User: A lysine lies among hydrophobic side chains on the strands that form this site. The target is an HTH LytTR-type domain-containing protein from Bacteroidota, and the binder is an antibody Fv.

Target sequence: MQSFFFIHLKGKFVRIDVKDIRYALSVAHHVKICVEQGTFIPHLSLKQLETILPVKSFCRVNRGTLVALNRIISFDKDEVVLKDIRFSFGDKYRKELEGKITVMLHQGGSSVKDVQSVAKKTSCAFQE

Starting design: VH: QVQLQQWGAGLLKPSETLSLTCGVYGESISGQLWSWVRQPPGKRLEWIGEINDSGYSLYHPSLKSRVTISLDMSKNQFSLNLTSVTAADTAVYFCARNSVESGFALDPWGQGTLVTVSS VL: DIQMTQSPSFVSASVGDRVTITCRASQGINNNLAWYQQKPGKAPKLVIYAASSLQSGVPSRFSGSGSGTEFTLTISSLQPEDFATYYCQHYIHGPSFGQGTKLEIK

The two are predicted to dock like this:
Amino acid sequence: MQSFFFIHLKGKFVRIDVKDIRYALSVAHHVKICVEQGTFIPHLSLKQLETILPVKSFCRVNRGTLVALNRIISFDKDEVVLKDIRFSFGDKYRKELEGKITVMLHQGGSSVKDVQSVAKKTSCAFQE
Amino acid sequence: QVQLQQWGAGLLKPSETLSLTCGVYGESISGQLWSWVRQPPGKRLEWIGEINDSGYSLYHPSLKSRVTISLDMSKNQFSLNLTSVTAADTAVYFCARNSVESGFALDPWGQGTLVTVSS
Amino acid sequence: DIQMTQSPSFVSASVGDRVTITCRASQGINNNLAWYQQKPGKAPKLVIYAASSLQSGVPSRFSGSGSGTEFTLTISSLQPEDFATYYCQHYIHGPSFGQGTKLEIK
């Protein structure tokens, strides 16, 4: 898996390091790729960008927004929060995010194995 | 060719809600990025926030608890609501487009609306 | 927050003069900087974007330079219509403007 890629801007190829990406937005026929010290606005689709980024490291959170998982500070049913910015959280994208991150659930007085079992009990029909 | 026209009430009392609307002509608001900016009398421009039609919005941290920007796709308009206004919110308010052709700099701008919050 | 500081706050100049206005960002913004011209009672007008790119319809006597934290706007030969207030702006996330530079006729 490549740790960087190049985008075409103004007749030259510009390097983007994957670790530097905070989030990306679809705007018109461009993608606004936001890194810590600036932005890049290549003529790409968000889908094209998703294809080349590590699946385990990024997640779509609504129709027009892709975020780096390691930049998420918190989230709830309505929004995903990064440093100094918030994104609306789309219903159809919630499952994908939950499948890519680990959530420690309320302690049920059980072992590490039971933490996963408690999660199943709280999200599913109760079983004894 | 794209033009922005704005309207709304220009005189408010403290604690009221500021409500402004920006009409977009010559272009669809869908798939674009739209901003509100204000300028208190004799002071610098102050960015308020920006929004698109895909679930992205960003607001100035000092205003985020009181501000909402909304899109009306059927009317090709976007709006600004700022709740619980005080005299400090007195300013000329501008809508603007974040122009892809200009690296997301603001172009064009609406004509401006003076909003005065009385004491 | 990224703070934008302009200098000078005020320039008195004559038609034909070369004028340089500077803008400093409190942290690196690469080339994510715009310059706007604003005349009294009017909305701002975009002059320069991406630090050095001239907006369509803006005269070639305007130029911008810089990257990182220090940027300049230069008017190579001042014309009567150039007397205005100029603002720089970064547009990373949470855009902000400089305090302005008023350019007046001497």

How do they meet?

Advisor: Every structure and change in binding here is a computed prediction, with no measurement behind it. Numbering runs sequentially along each chain. VH Phe104 rests on that lysine, target Lys32, and on Val27 and Ile41. VH Tyr56 covers target Leu25 and Phe87, while VL reaches target Arg22, Gly38 and Thr39. Each mutant is compared with the parent, the best design so far.

User: What does VH V100P do?

Advisor: By the model, the mutant is about as likely to bind as the parent, which stays. In CDR-H3, Val100 leans on target His30. Proline touches target Ala28 instead, and VH Phe104 moves from target Lys32 to His30, so contacts seem merely to be traded.

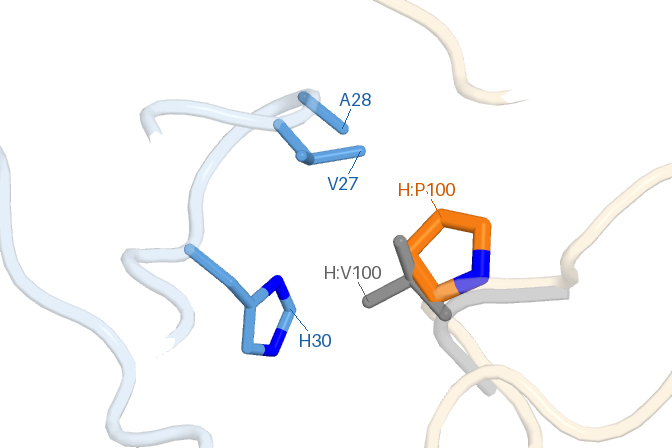
VH V100P beside target Val27, Ala28 and His30, with the old side chain gray, the new one orange and target residues blue. Dashes in these pictures mark polar contacts in a single prediction; the text follows the consensus of the predictions, so the two can differ.

User: And VH G31P?

Advisor: Binding becomes less likely in the model, so glycine stays. This CDR-H1 residue forms a backbone hydrogen bond with the backbone of target Ala28, and the mutant cannot be placed reliably. Proline lacks an amide hydrogen and restricts the backbone, either of which could spoil that pairing.

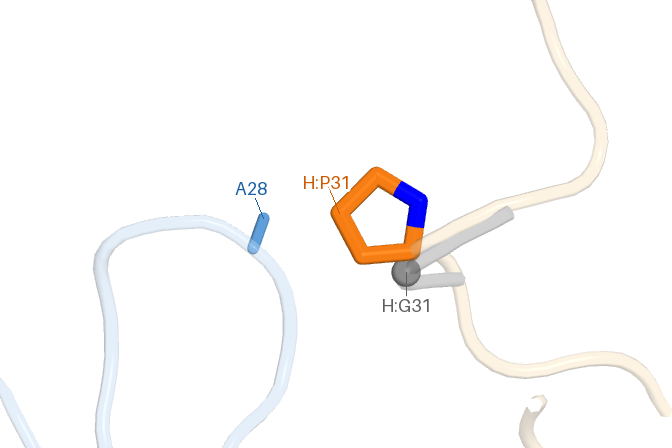
VH G31P next to target Ala28.

User: What about VH G31R/L33I with VL H93Y?

Advisor: The predicted chance of binding is essentially unchanged, and none is kept. VH Arg31 preserves the backbone pairing with target Ala28 and adds contact there, suggesting that the position tolerates a side chain. VH Ile33 sits more closely against target Val27 than leucine does. In CDR-L3, however, Tyr93 loses the histidine's hydrogen bond to target Arg22. Gains and losses may cancel.

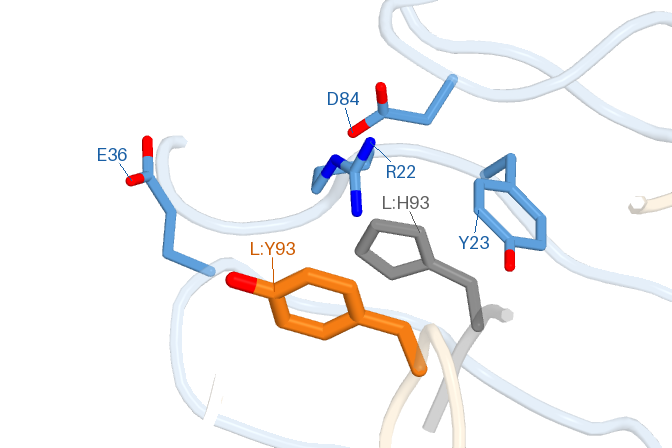
VL H93Y with target Arg22, Tyr23, Glu36 and Asp84.

User: How does VH N98W fare?

Advisor: It is more likely to bind, by the model, and becomes the parent. Neither residue at this CDR-H3 position touches the target steadily, so direct contact does not explain it. Nearby, VH Val100 gains target Val27 and Ile41 as VH Phe104 leaves Val27, and VL Asn32 bonds to the backbone of target Thr39. The bulky ring may reshape the loop.

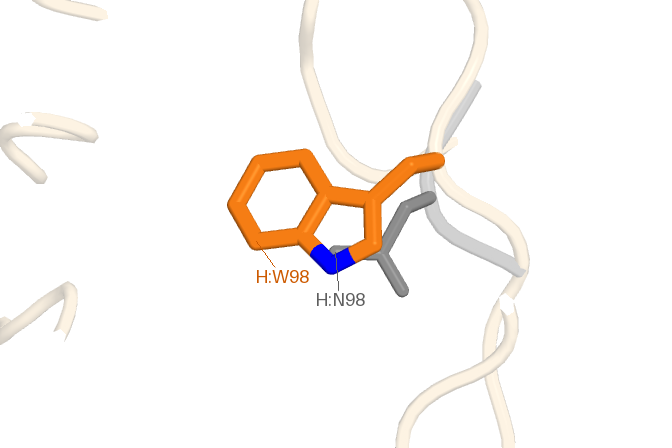
VH N98W, with no target residue near enough to draw.

User: What happens with VH G103L?

Advisor: The model rates it less likely to bind, and it is dropped. Gly103 in CDR-H3 has no stable target contact, whereas leucine reaches target Lys10. VH Phe104 regains target Val27, but VH Val100 loses target Ile41. Perhaps the loop needs glycine's flexibility more than the added contact.

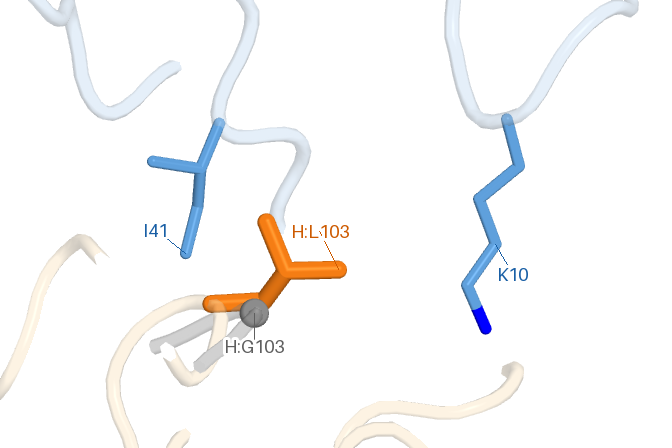
VH G103L near target Lys10 and Ile41.

User: And VL Y49W?

Advisor: It leaves the modelled likelihood of binding about level, so tyrosine remains. This framework residue exchanges a hydrogen bond to target Lys10 for packing against it, and VH Val100 loses target Ile41. Lysine offers both a charged tip and a hydrocarbon stem, which may let either ring serve.

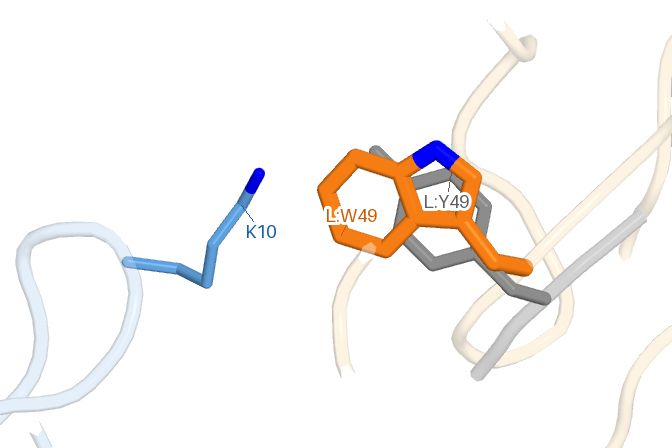
VL Y49W beside target Lys10.

User: What if VH L33F accompanies VL Y49W/S53F?

Advisor: That mutant is predicted to be less likely to bind, and the parent stands. VH Phe33 adds target Leu25 to leucine's contact with Val27. VL Trp49 and, in CDR-L2, Phe53 both press on target Lys10, which the serine only grazes, and the tyrosine's hydrogen bond goes. The added packing does not explain the decline, though enclosing a charge between rings could be costly.

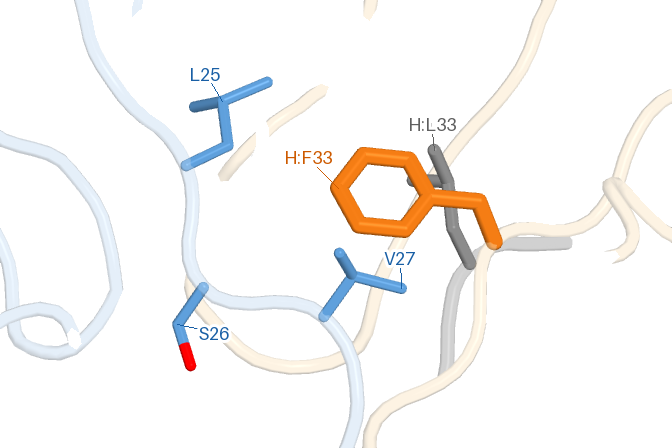
VH L33F with target Leu25, Ser26 and Val27.

User: What does VL Y91E do?

Advisor: Binding is more likely, according to the model, and Glu91 joins VH Trp98 in the parent. The CDR-L3 tyrosine only brushes target Lys32 and Thr39. Glutamate forms a salt bridge with the lysine and a hydrogen bond with the threonine, so a complementary charge probably suits this spot better than a loosely placed ring.

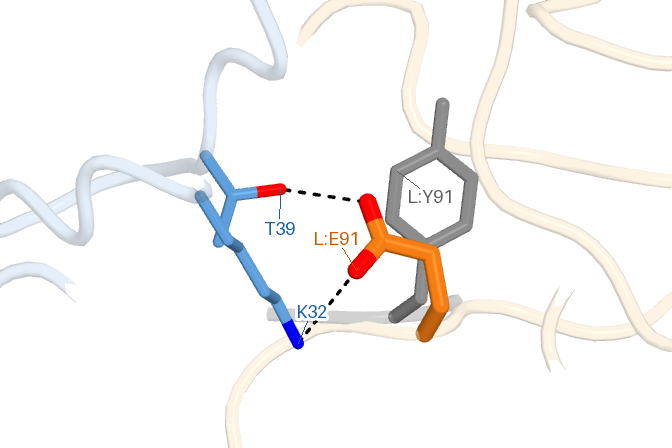
VL Y91E beside target Lys32 and Thr39.

User: How about VH V100P/F104G?

Advisor: The pair makes binding more likely in the model, and both are carried forward. VH Pro100 keeps target Val27 and His30, but gives up valine's contact with Ile41 and backbone hydrogen bond to His30. VH Gly104 largely vacates target Lys32 and Ile41. VH Trp98 now settles on target Val27 and Lys32, and VH Glu50 forms a salt bridge with that lysine, while VL Glu91 loses its bonds.

Removing one ring plausibly makes room for the other. V100P alone is neutral on a different parent, so the credit here cannot be divided.

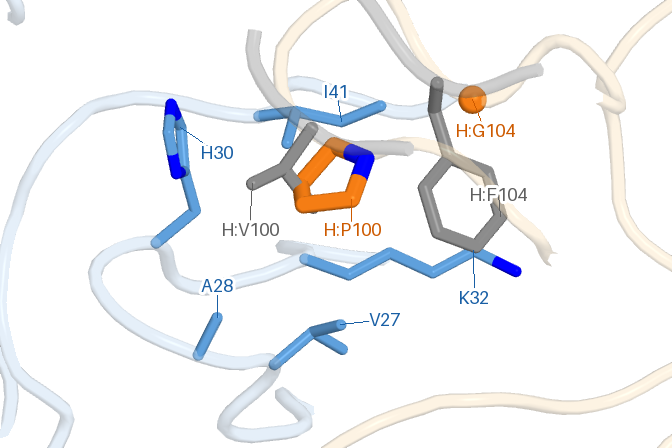
VH V100P/F104G with target Val27, Ala28, His30, Lys32 and Ile41.

User: And VH S54N/G104D with VL I92N?

Advisor: By the model, this mutant is less likely to bind, so it is set aside. In CDR-H2, Asn54 hydrogen-bonds to target Arg63, where serine only packs. VL Asn92 adds a bond to the backbone of target Gly38, and VH Asp104, like glycine, hardly reaches target Ile41. Meanwhile, VH Asp53 and Gly55 lose their backbone bonds to target Arg63 and Ser88. Those losses, or a charge beside hydrophobic Ile41, may outweigh the new polar contacts.

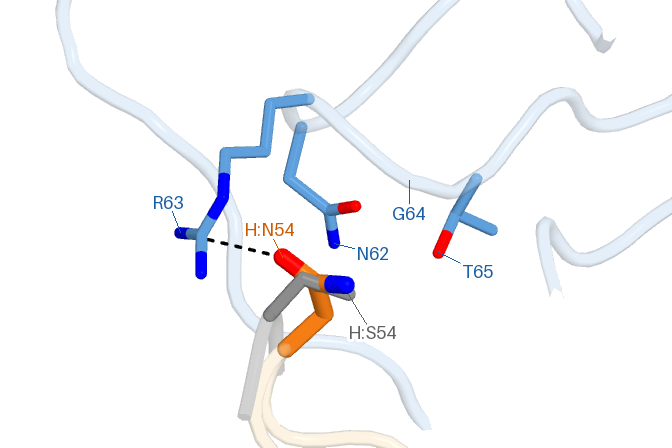
VH S54N near target Asn62, Arg63, Gly64 and Thr65.

User: What comes of VH Y56H/L58I?

Advisor: The model finds it far less likely to bind, and the parent is retained. In CDR-H2, Tyr56 covers target Leu25, Ile85 and Phe87, with Leu58 also on Ile85. The mutant has no dependable predicted arrangement. A smaller, more polar ring and a differently branched neighbor may fit this hydrophobic patch poorly, though their effects cannot be separated.

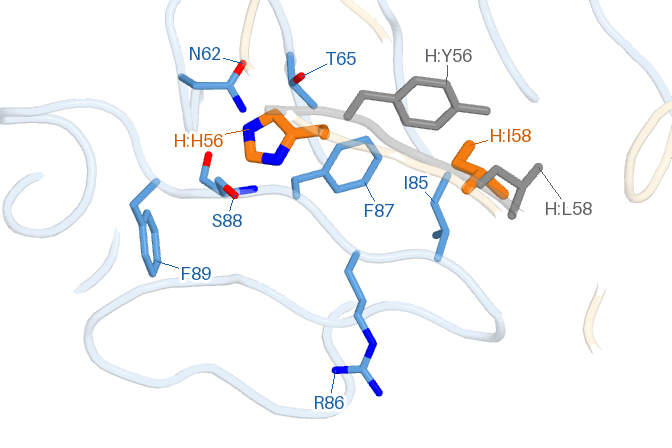
VH Y56H/L58I laid onto the parent's pose, near target Ile85, Arg86, Phe87 and Ser88.

User: What about VH S54Q/Y56F/W98F?

Advisor: This one is more likely to bind, by the model, and becomes the parent. VH Gln54 keeps the backbone bond to target Asn62 and shifts from Arg63 to Gly64, bonding to its backbone. VH Phe56 holds the same patch and adds target Tyr23, while VH Phe98 retains tryptophan's contacts with target Val27, Lys32 and Ile41.

Elsewhere, VL Asn30 engages target Gln37 through Thr39, although VH Asp53 loses its bonds to target Arg63. Plain phenyl rings may suit both patches, but no substitution is isolated.

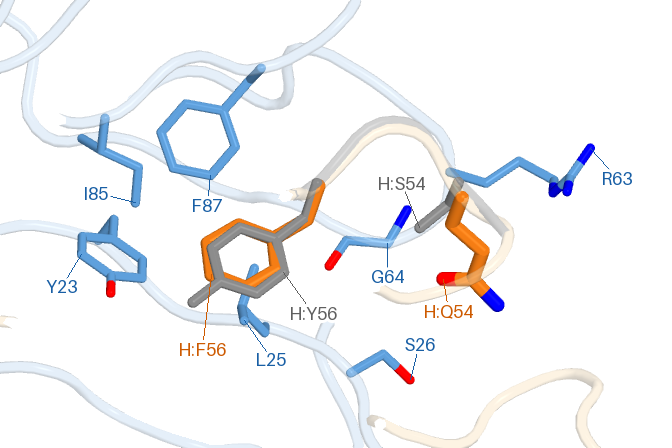
VH S54Q/Y56F with target Tyr23, Leu25, Arg63, Gly64, Ile85 and Phe87.

User: And VH F56W/F98H?

Advisor: Predicted binding becomes far less likely, so both phenylalanines stay. Each covers a largely hydrophobic patch in the parent, and the model cannot position the mutant with confidence. Tryptophan may be too large at VH position 56, or histidine too polar at VH position 98.

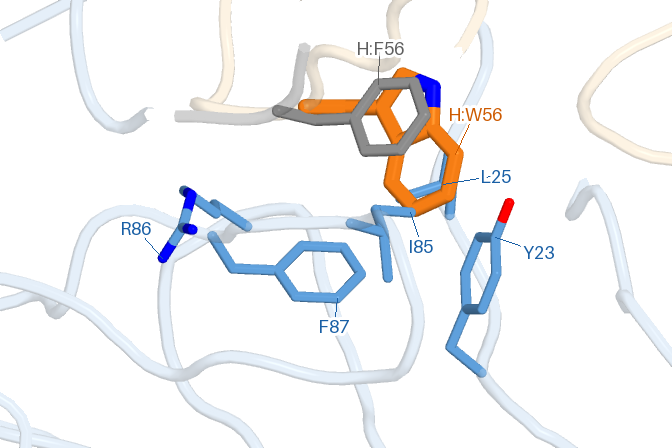
VH F56W laid onto the parent's pose, with target Tyr23, Leu25, Ile85, Arg86 and Phe87.

User: How does VH D53Y/P100I do?

Advisor: It is much less likely to bind in the model and is not kept. VH Asp53 only skims target Arg63, while VH Pro100 lies against target Val27 and His30. The mutant's placement is too uncertain for contacts to explain the result. Tyrosine might crowd CDR-H2, or this version of CDR-H3 might depend on proline's shape.

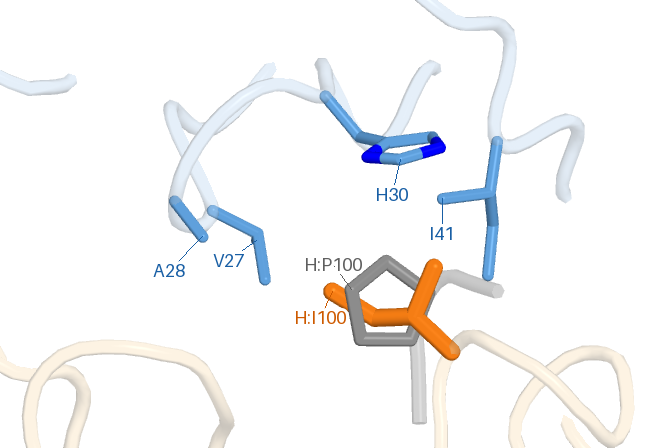
VH P100I near target Val27, Ala28, His30 and Ile41.

User: What about VH G55S with VL N30S?

Advisor: The model makes this mutant less likely to bind, leaving the parent in place. VH Ser55 loses glycine's backbone pairing with target Ser88. In CDR-L1, Ser30 keeps asparagine's bonds to target Gln37 and Thr39, but rests on Phe40 instead of Gln37 and Gly38. VL Asn32 also loses its bond to the Thr39 backbone. Glycine may allow a turn that serine resists, though either substitution could be responsible.

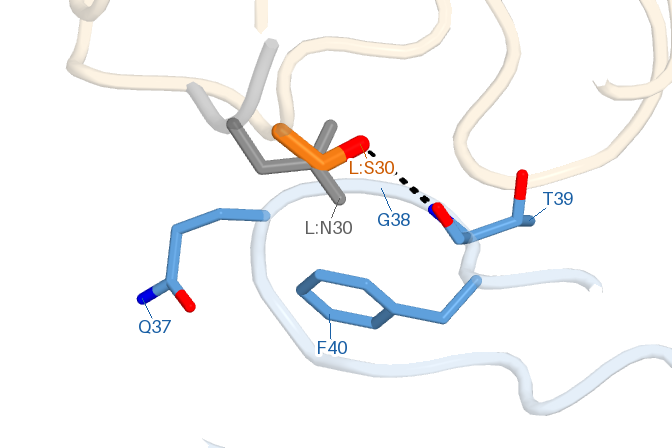
VL N30S beside target Gln37, Gly38, Thr39 and Phe40.

User: Which design comes out best overall?

Advisor: It carries VH S54Q/Y56F/N98F/V100P/F104G and VL Y91E. By the model, it is far more likely to bind than the start. Its interface is confidently predicted, with both VH Glu50 and VL Glu91 forming salt bridges to target Lys32.

Final design: VH: QVQLQQWGAGLLKPSETLSLTCGVYGESISGQLWSWVRQPPGKRLEWIGEINDQGFSLYHPSLKSRVTISLDMSKNQFSLNLTSVTAADTAVYFCARFSPESGGALDPWGQGTLVTVSS VL: DIQMTQSPSFVSASVGDRVTITCRASQGINNNLAWYQQKPGKAPKLVIYAASSLQSGVPSRFSGSGSGTEFTLTISSLQPEDFATYYCQHEIHGPSFGQGTKLEIK

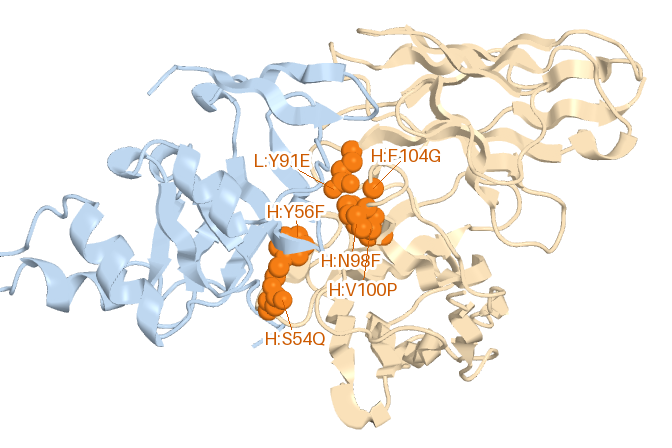
The final complex, with the target pale blue, the binder pale orange and side chains that differ from the start as orange spheres.

User: What does this target want from a binder?

Advisor: The predictions favor hydrophobic cover on two patches, with acidic partners for target Lys32. VH Phe56, helped by Leu33 and Leu58, covers target Tyr23, Leu25, Ile85 and Phe87. VH Phe98 covers target Val27, Lys32 and Ile41, with VH Pro100 alongside and Gly104 apparently leaving room. VH Glu50 and VL Glu91 supply the charge. Around these, VH Gly31 and Gly55 pair with the target backbone, VL Asn30 and Asn32 hold the target loop around Thr39, and VL His93 bonds to target Arg22.

They disfavor proline at VH 31 and leucine at VH 103. Less certainly, since these substitutions come in combinations, they argue against histidine or tryptophan at VH 56, histidine at VH 98, serine at VH 55, aspartate at VH 104, and VH Tyr53 together with Ile100. Extra contact alone is no reason to expect better binding.